The target is a TonB C-terminal domain-containing protein from Dysgonomonas.

Target sequence: MISISSLSAQNGVSAKLIPVEVESADIIAPQFPGGEAGLYKFIESNTRYPYLLLKIDMEGDLDIKFNVDKNGVVQDVEITRGFDPVADDEVIRMVKAMPRWIPATHSGQPVKMDQKLTISFKADDNLKKRAKEQREKEPNDNFYIGSLIINETDLSGIDSGEVAPGVISQSDTLLNRSPQFPGGKDALEAYLKSNLKYPKRAIQMGIEGRVIFNILISEQGEISRIALFKGIFRDCNEEAFYLIKKMPKWIPGLKDGKPAPMEVMLPIPFVLPK

Starting minibinder sequence: KKSFYENVKDRMVKGFPENAEEIEKAGNEFLDAIKITRKKGAGASPEEEERLARTKKKFVDLVDELLNKYLFG

Modelled complex:
């Protein structure tokens, strides 16, 4: 017998319902139409493995919480443990697209109640092949890249007191330093020139411009978040994303003499040869 | 806590103090459009959606122009 989770693994997305503790025996939890099987089928059918992550075999789990109100409507959707901003946004979209649930009851009366899920992304070669074929059939979709712009991951708790290479910093001191690409600006320029592969469609269409990302450099020098600030064309935005993903560790910024996570506004120019 | 675009605005003001008023104006117009559009959700009018698109383009183009001058000018 082939299990449902074995069939649903074809899209590389699976889900597990996290049990919610109930304080009273009179509480019945919310139920998705068709029960847990209906829930998992909906999630697996309606969650797209982001192509940008699938292409590089980026796998992971995320945890999401939402409220099912007394009318069965999904509210207050929140990622409680993120995986990647692109995947997080897609899962948020999917949860917001759910149909009405059967609401929780307390002594037979509808009440609102939280639900928690783990969503898992697991790649394989057949999935990658199918995704590549499907993507070649799709029109260029500017709003697909826009989901990167709408990443609402809270960055306000991270002290990024200065903007670094490719952006504004007028005073590095011994104790306060912006993140730096290893080897500085010249090495960054050389990296971009050596590794940028101008997309064929962009050449054919004469597309030029700067793709600008806001990236978060951790206190260990890792690139931990990649948010699209300005795009020009889907294929260019995707090429710029992969250039950033392949970068070596950066030299972390310093705040009061200590390594600190900091944001960098990074423009990546696409300039056709004259 | 500050949103993504609010953080970008504040960083650009700090980095380009001569342009602070222009950056604040464009950034706040865009942030206001976000608030209005999100509050209404599916009920946002075509005019509100156009305002969101227009204010976003203005703010993003200003940021791009300033970064380009600093790095390449």
């Amino acid at each position: 017998m082939i299990s449902i989770s074995s069939l649903s693994a074809q899209n590389g997305v699976s889900a597990k319902l996290i049990p919610v503790e109930v304080e009273s025996a009179d509480i019945i939890a919310p139920q998705f139409p068709g029960g847990e099987a209906g829930l998992y089928k909906f999630i697996e059918s309606n969650t797209r493995y982001p192509y940008l992550l699938l292409k590089i075999d980026m796998e992971g789990d995320l945890d999401i919480k939402f409220n099912v109100d007394k009318n069965g409507v999904v509210q207050d959707v929140e990622i409680t443990r993120g995986f990647d901003p692109v995947a997080d946004d897609e899962v948020i979209r999917m949860v917001k697209a759910m149909p009405r649930w059967i609401p929780a009851t307390h002594s037979g009366q509808p009440v609102k109640m939280d639900q928690k899920l783990t969503i898992s992304f697991k790649a394989d070669d057949n999935l990658k092949k199918r995704a590549k074929e499907q993507r070649e059939k799709e029109p260029n979709d500017n709003f697909y890249i826009g989901s990167l712009i709408i990443n609402e991951t809270d960055l306000s708790g991270i002290d990024s007191g200065e903007v670094a290479p490719g952006v504004i910093s007028q005073s590095d001191t011994l104790l306060n330093r912006s993140p730096q690409f290893p080897g500085g600006k010249d090495a960054l320029e050389a990296y971009l020139k050596s590794n940028l592969k101008y997309p064929k469609r962009a050449i054919q269409m004469g597309i030029e411009g700067r793709v600008i990302f806001n990236i978060l450099i951790s206190e260990q020098g890792e690139i931990s978040r990649i948010a699209l600030f300005k795009g020009i064309f889907r294929d260019c935005n995707e090429e710029a994303f992969y250039l950033i993903k392949k970068m070596p560790k950066w030299i972390p910024g310093l705040k009061d003499g200590k390594p600190a996570p900091m944001e960098v506004m990074l423009p990546i120019p696409f300039v056709l040869p004259k | 806590k500050k949103s993504f675009y609010e953080n970008v605005k504040d960083r650009m003001v700090k980095g380009f103090p001569e342009n602070a008023e222009e950056i604040e104006k464009a950034g706040n117009e865009f942030l206001d459009a976000i608030k209005i559009t999100r509050k209404k959700g599916a009920g946002a009018s075509p005019e509100e959606e156009e305002r969101l698109a227009r204010t976003k383009k203005k703010f993003v183009d200003l940021v791009d122009e300033l970064l380009n001058k600093y790095l390449f000018g």

All structures and effects on binding described here are computed predictions, not laboratory measurements.

L71->H appears to have no effect on predicted binding to the target. In helix 3 of the binder, L71 rests against target P267. Histidine keeps that contact and, in a shifted pose, adds a backbone hydrogen bond to target K185. The new bond brings no evident benefit, and the starting design remains the parent sequence.

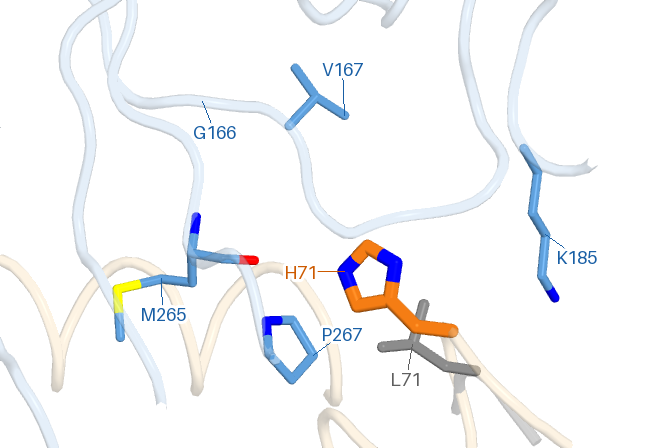
L71->H, with the old side chain in gray, the new one in orange, and target residues including K185, M265 and P267 in blue. Throughout, dashed lines are the polar contacts of just the one model drawn; the description keeps to bonds found in a majority of the models.

Relative to the parent sequence, K1->Q + D64->W is predicted to bind worse. Binder K1, at the N-terminus, has no stable target contact, whereas D64 in helix 3 forms salt bridges with target R210 and K230 and lies against I212. The mutant cannot be placed on the target with confidence. Trading a carboxylate between basic side chains for a bulky, neutral indole is the likely cause, although the substitutions are not tested separately. Both are dropped.

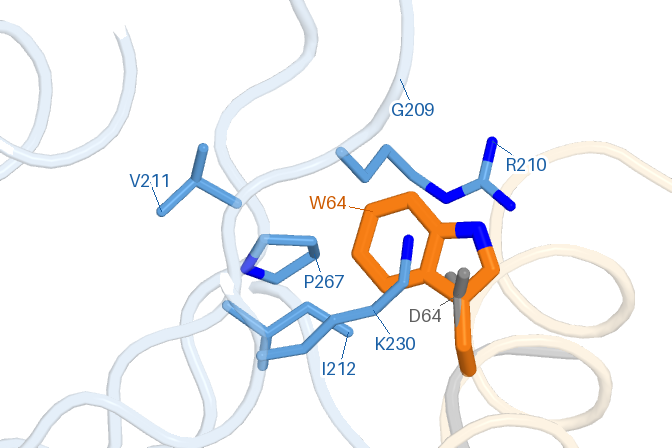
D64->W, laid onto the parent sequence's pose, near target R210, I212 and K230.

The modelled affinity conferred by L67->I roughly equals that of the parent sequence. In binder helix 3, L67 sits on a hydrophobic patch formed by target I168, I212 and M265. The pose shifts so that isoleucine meets target M265 and P267, while binder Y70 reaches target Q170. One set of nonpolar contacts seems to stand in for another, and leucine stays.

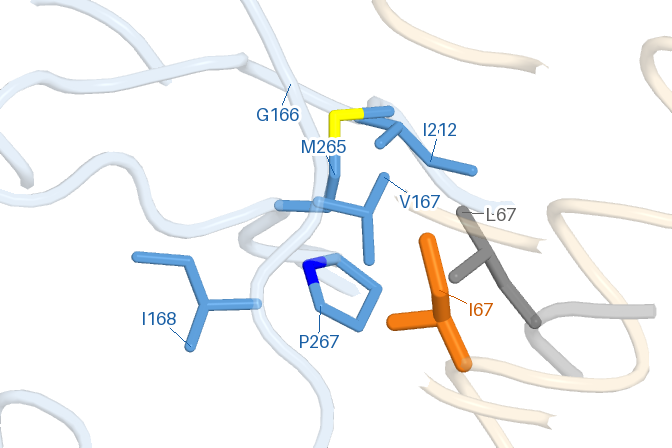
L67->I among target I168, I212, M265 and P267.

Predicted affinity after F4->R + N68->S stands about level with that of the parent sequence. In binder helix 1, the F4 ring covers target N214, A227 and F229; arginine gives up this packing but hydrogen-bonds to the backbone of target L228. In helix 3, serine preserves both the contact and the hydrogen bond that N68 makes with target R210. Binder Y70 also gains a backbone hydrogen bond to target K185. The polar gains may offset the lost ring, and neither substitution is kept.

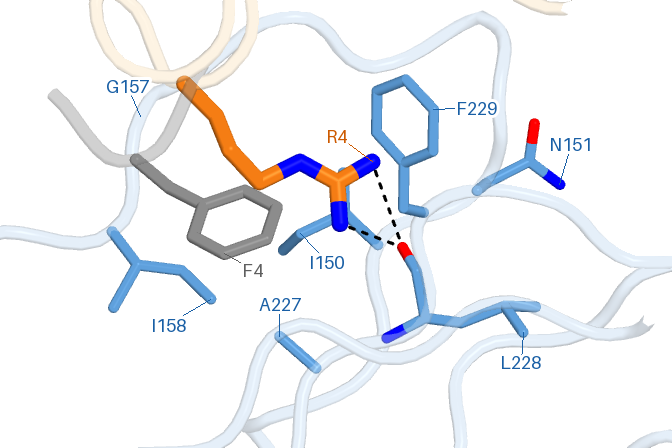
F4->R beside target A227, L228 and F229.

With Y5->W, affinity for the target is expected to decrease. Y5, in binder helix 1, leans on the ring of target F229, and the tryptophan mutant yields no reliable pose. Both side chains are aromatic, so the larger indole may simply fit poorly here. The parent sequence keeps its tyrosine.

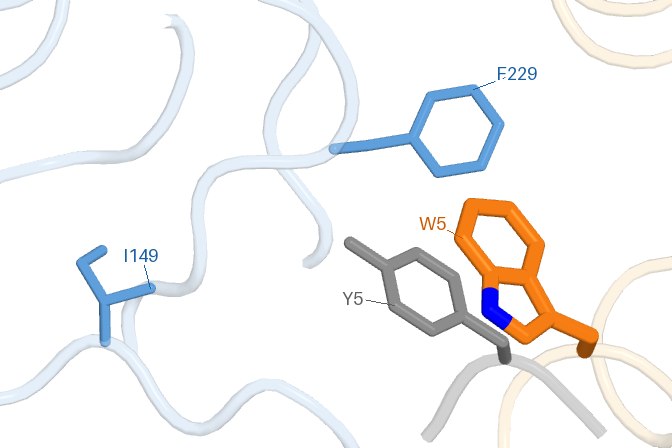
Y5->W with target I149 and F229.

K2->D appears to leave modelled binding essentially unchanged. The pose moves, but neither lysine nor aspartate at this position in the binder's N-terminal loop holds a lasting contact with the target. That probably explains why reversing the charge matters so little. The substitution is not carried forward.

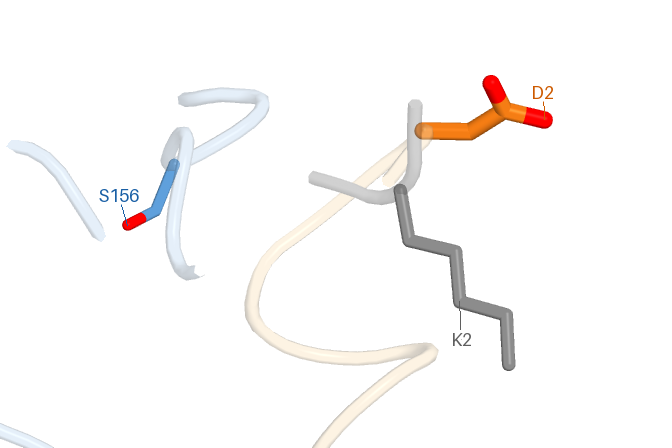
K2->D with target S156.

Compared with the parent sequence, R38->N + N68->E is predicted to bind better. In binder helix 2, R38 has no stable partner, but in the shifted pose N38 makes backbone-to-backbone hydrogen bonds with target D76 and V77 and a hydrogen bond to K96. In helix 3, glutamate turns the N68 hydrogen bond with target R210 into a salt bridge, a natural match for that positive charge. Binder K39 also pairs its backbone with that of target D76, and binder M12 and F16 settle against target V163. Either substitution could be responsible, and both enter the new parent sequence.

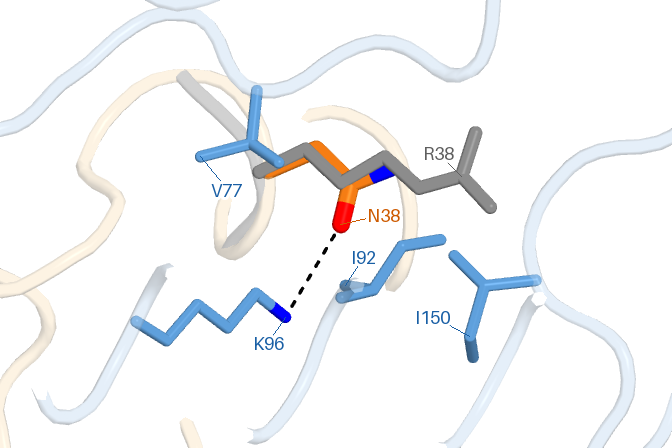
R38->N, with the old binder laid onto the new pose, near target V77, I92 and K96.

The computed affinity conferred by G41->S + K56->R trails that of the parent sequence. G41, in a binder loop, grazes target V74, Q75, V77 and K96, while serine holds no stable contact. In helix 3, K56 has no regular partner, and arginine only brushes target I56 and F229. As the pose shifts, binder Y70 gains packing with target I168 and a hydrogen bond to the S169 backbone. However, binder M12 and F16 leave target V163, and binder R11 stops packing against target S160. These losses may outweigh the gains, though neither substitution can be singled out. Both are discarded.

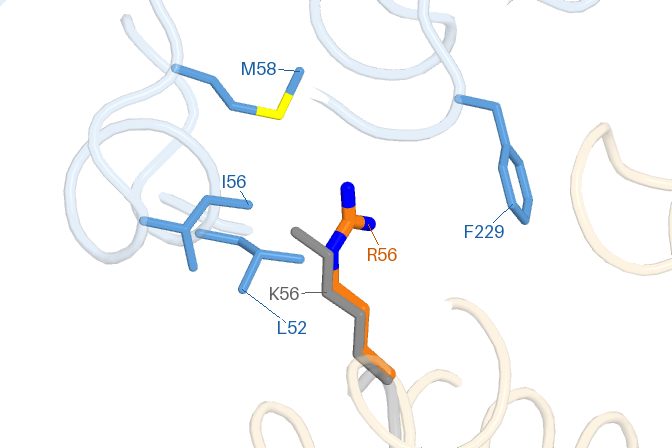
K56->R, with the old binder laid onto the new pose, near target I56, M58 and F229.

After R11->Q, predicted affinity stands above that of the parent sequence. R11, in binder helix 1, forms a salt bridge with target E263, hydrogen-bonds to S160 and touches G161. The shorter, neutral glutamine instead hydrogen-bonds to target N214 and the backbone of G166. In the altered pose, binder G15 gains a backbone hydrogen bond to target Q170, binder Y70 moves from target A164 to I168, and binder M12 and F16 lose target V163. An amide, which can both donate and accept hydrogen bonds, may suit this polar site better than a positive charge does. Q11 joins the parent sequence.

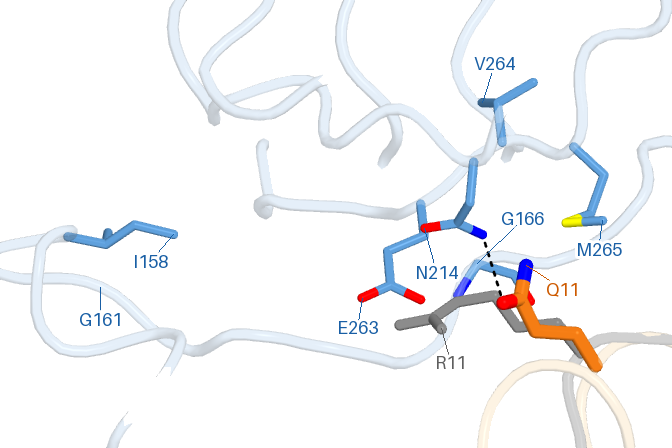
R11->Q among target G166, N214 and E263.

With K39->Y + F72->A, affinity is expected to stay about where it is. K39, in binder helix 2, has a salt bridge and a backbone hydrogen bond with target D76, while F72, at the end of helix 3, lies against target E189, P267 and P269. Neither replacement keeps a stable contact, the pose shifts, and the bond from binder G15 to target Q170 disappears. The contacts do not explain why these losses cost so little. The parent sequence is unchanged.

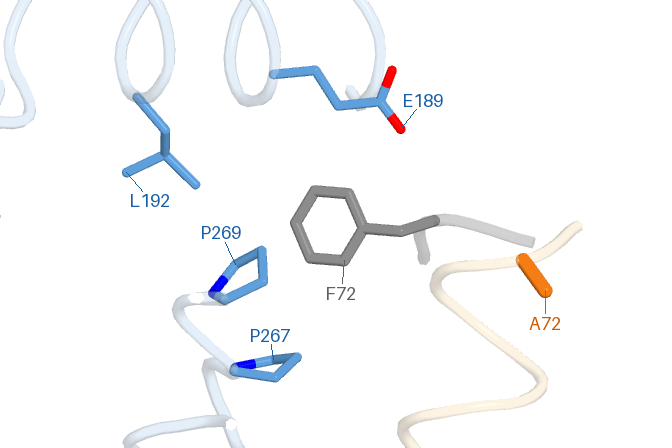
F72->A near target E189, P267 and P269.

F4->M appears to make no real difference to predicted binding. In binder helix 1, methionine retains the ring's contacts with target N214 and A227 but not with F229, and binder G15 loses its bond to target Q170. A long, flexible, nonpolar side chain seems to fill enough of the same space. F4 is retained.

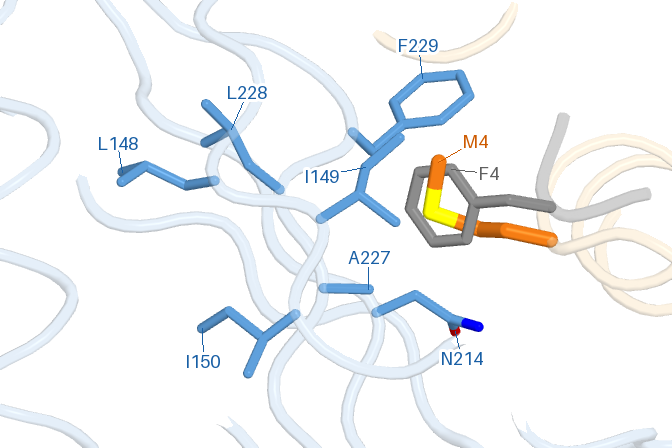
F4->M beside target N214, A227 and F229.

Relative to the parent sequence, K39->A + K56->A is predicted to bind about the same. Alanine in binder helix 2 loses the K39 bonds to target D76, while in helix 3 a glancing contact with target G146 gives way to one with I145. In the shifted pose, binder F4 reaches target L228 and binder Q11 hydrogen-bonds to target E263. Meanwhile, binder G15 loses target Q170, and binder D64 no longer packs against target K230. Neither lysine looks essential, but the mutant is not adopted.

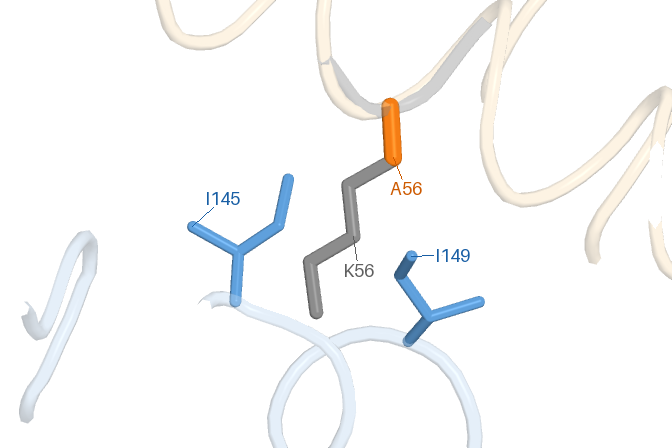
K56->A, with the old binder laid onto the new pose, near target I145 and I149.

The modelled affinity conferred by F4->T falls short of that of the parent sequence. Threonine in binder helix 1 loses the packing against target N214, A227 and F229 and makes no stable contact in return. Methionine, and arginine in its double mutant, both still reach the target and are tolerated, which suggests that threonine is too short. F4 stays.

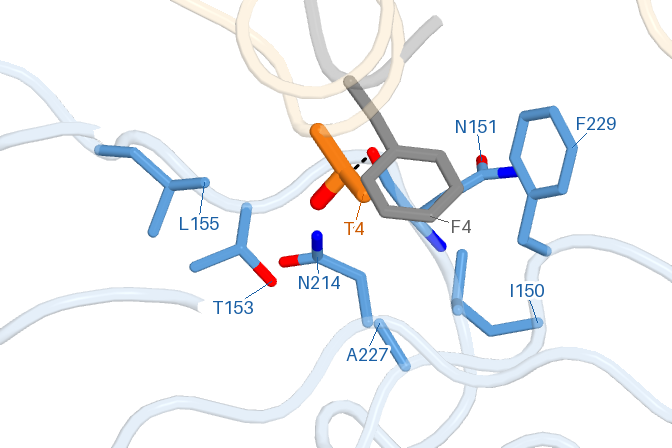
F4->T near target I150, N214, A227 and F229.

Predicted affinity after L71->Y stands far above that of the parent sequence. Where leucine in binder helix 3 touches only target P267, tyrosine spans L188, L266 and P267 and hydrogen-bonds to the backbone of M265. The pose shifts, adding hydrogen bonds from binder N7 to target S160 and from binder Q11 to target E263. Binder D64 loses its packing with target K230, and binder E68 its salt bridge with target R210. The gain plausibly comes from a ring that covers more nonpolar surface while carrying a hydroxyl to the target strand. Histidine, tried in an earlier parent sequence, reaches neither target L188 nor L266. Y71 is kept.

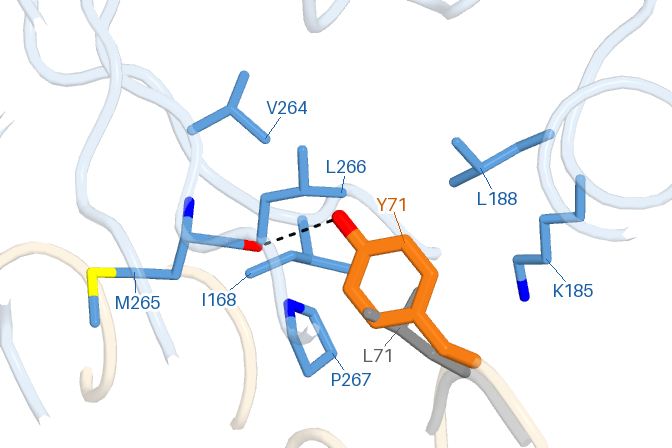
L71->Y among target L188, M265, L266 and P267.

The best design overall carries R11->Q + R38->N + N68->E + L71->Y and is predicted to bind far better than the starting design, with a confidently modelled interface.

Final sequence: KKSFYENVKDQMVKGFPENAEEIEKAGNEFLDAIKITNKKGAGASPEEEERLARTKKKFVDLVDELLEKYYFG

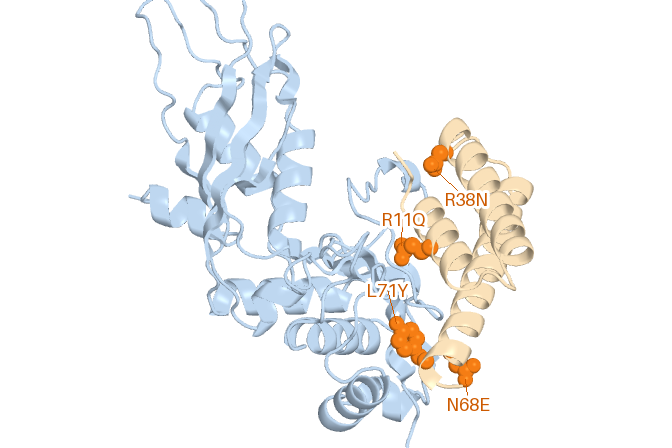
The whole final complex, with the target in pale blue, the binder in pale orange, and the side chains that differ from the start as orange spheres.

The predictions favor a binder that covers the target's nonpolar strand surface with helices 1 and 3. Binder F4, Y5, V8, F59, V60 and V63 surround target F229, and an aliphatic side chain at binder position 67 covers the patch around target M265. Binder position 4 does best with a long or aromatic residue. Position 71 favors tyrosine, which combines packing against target L188, L266 and P267 with a hydrogen bond to the target backbone.

Around this core, the predictions favor glutamine at binder position 11, facing target N214 and E263, and aspartate at position 64, facing target R210 and K230. Binder N38 and E68 are supported only as a pair, and neither the N38 hydrogen bonds nor the E68 salt bridge persists in the final interface. Binder positions 2, 39 and 72 tolerate the replacements tried. The changes to avoid are a short residue such as threonine at position 4, tryptophan at position 5, the combination G41->S + K56->R, and probably a bulky, neutral replacement for D64.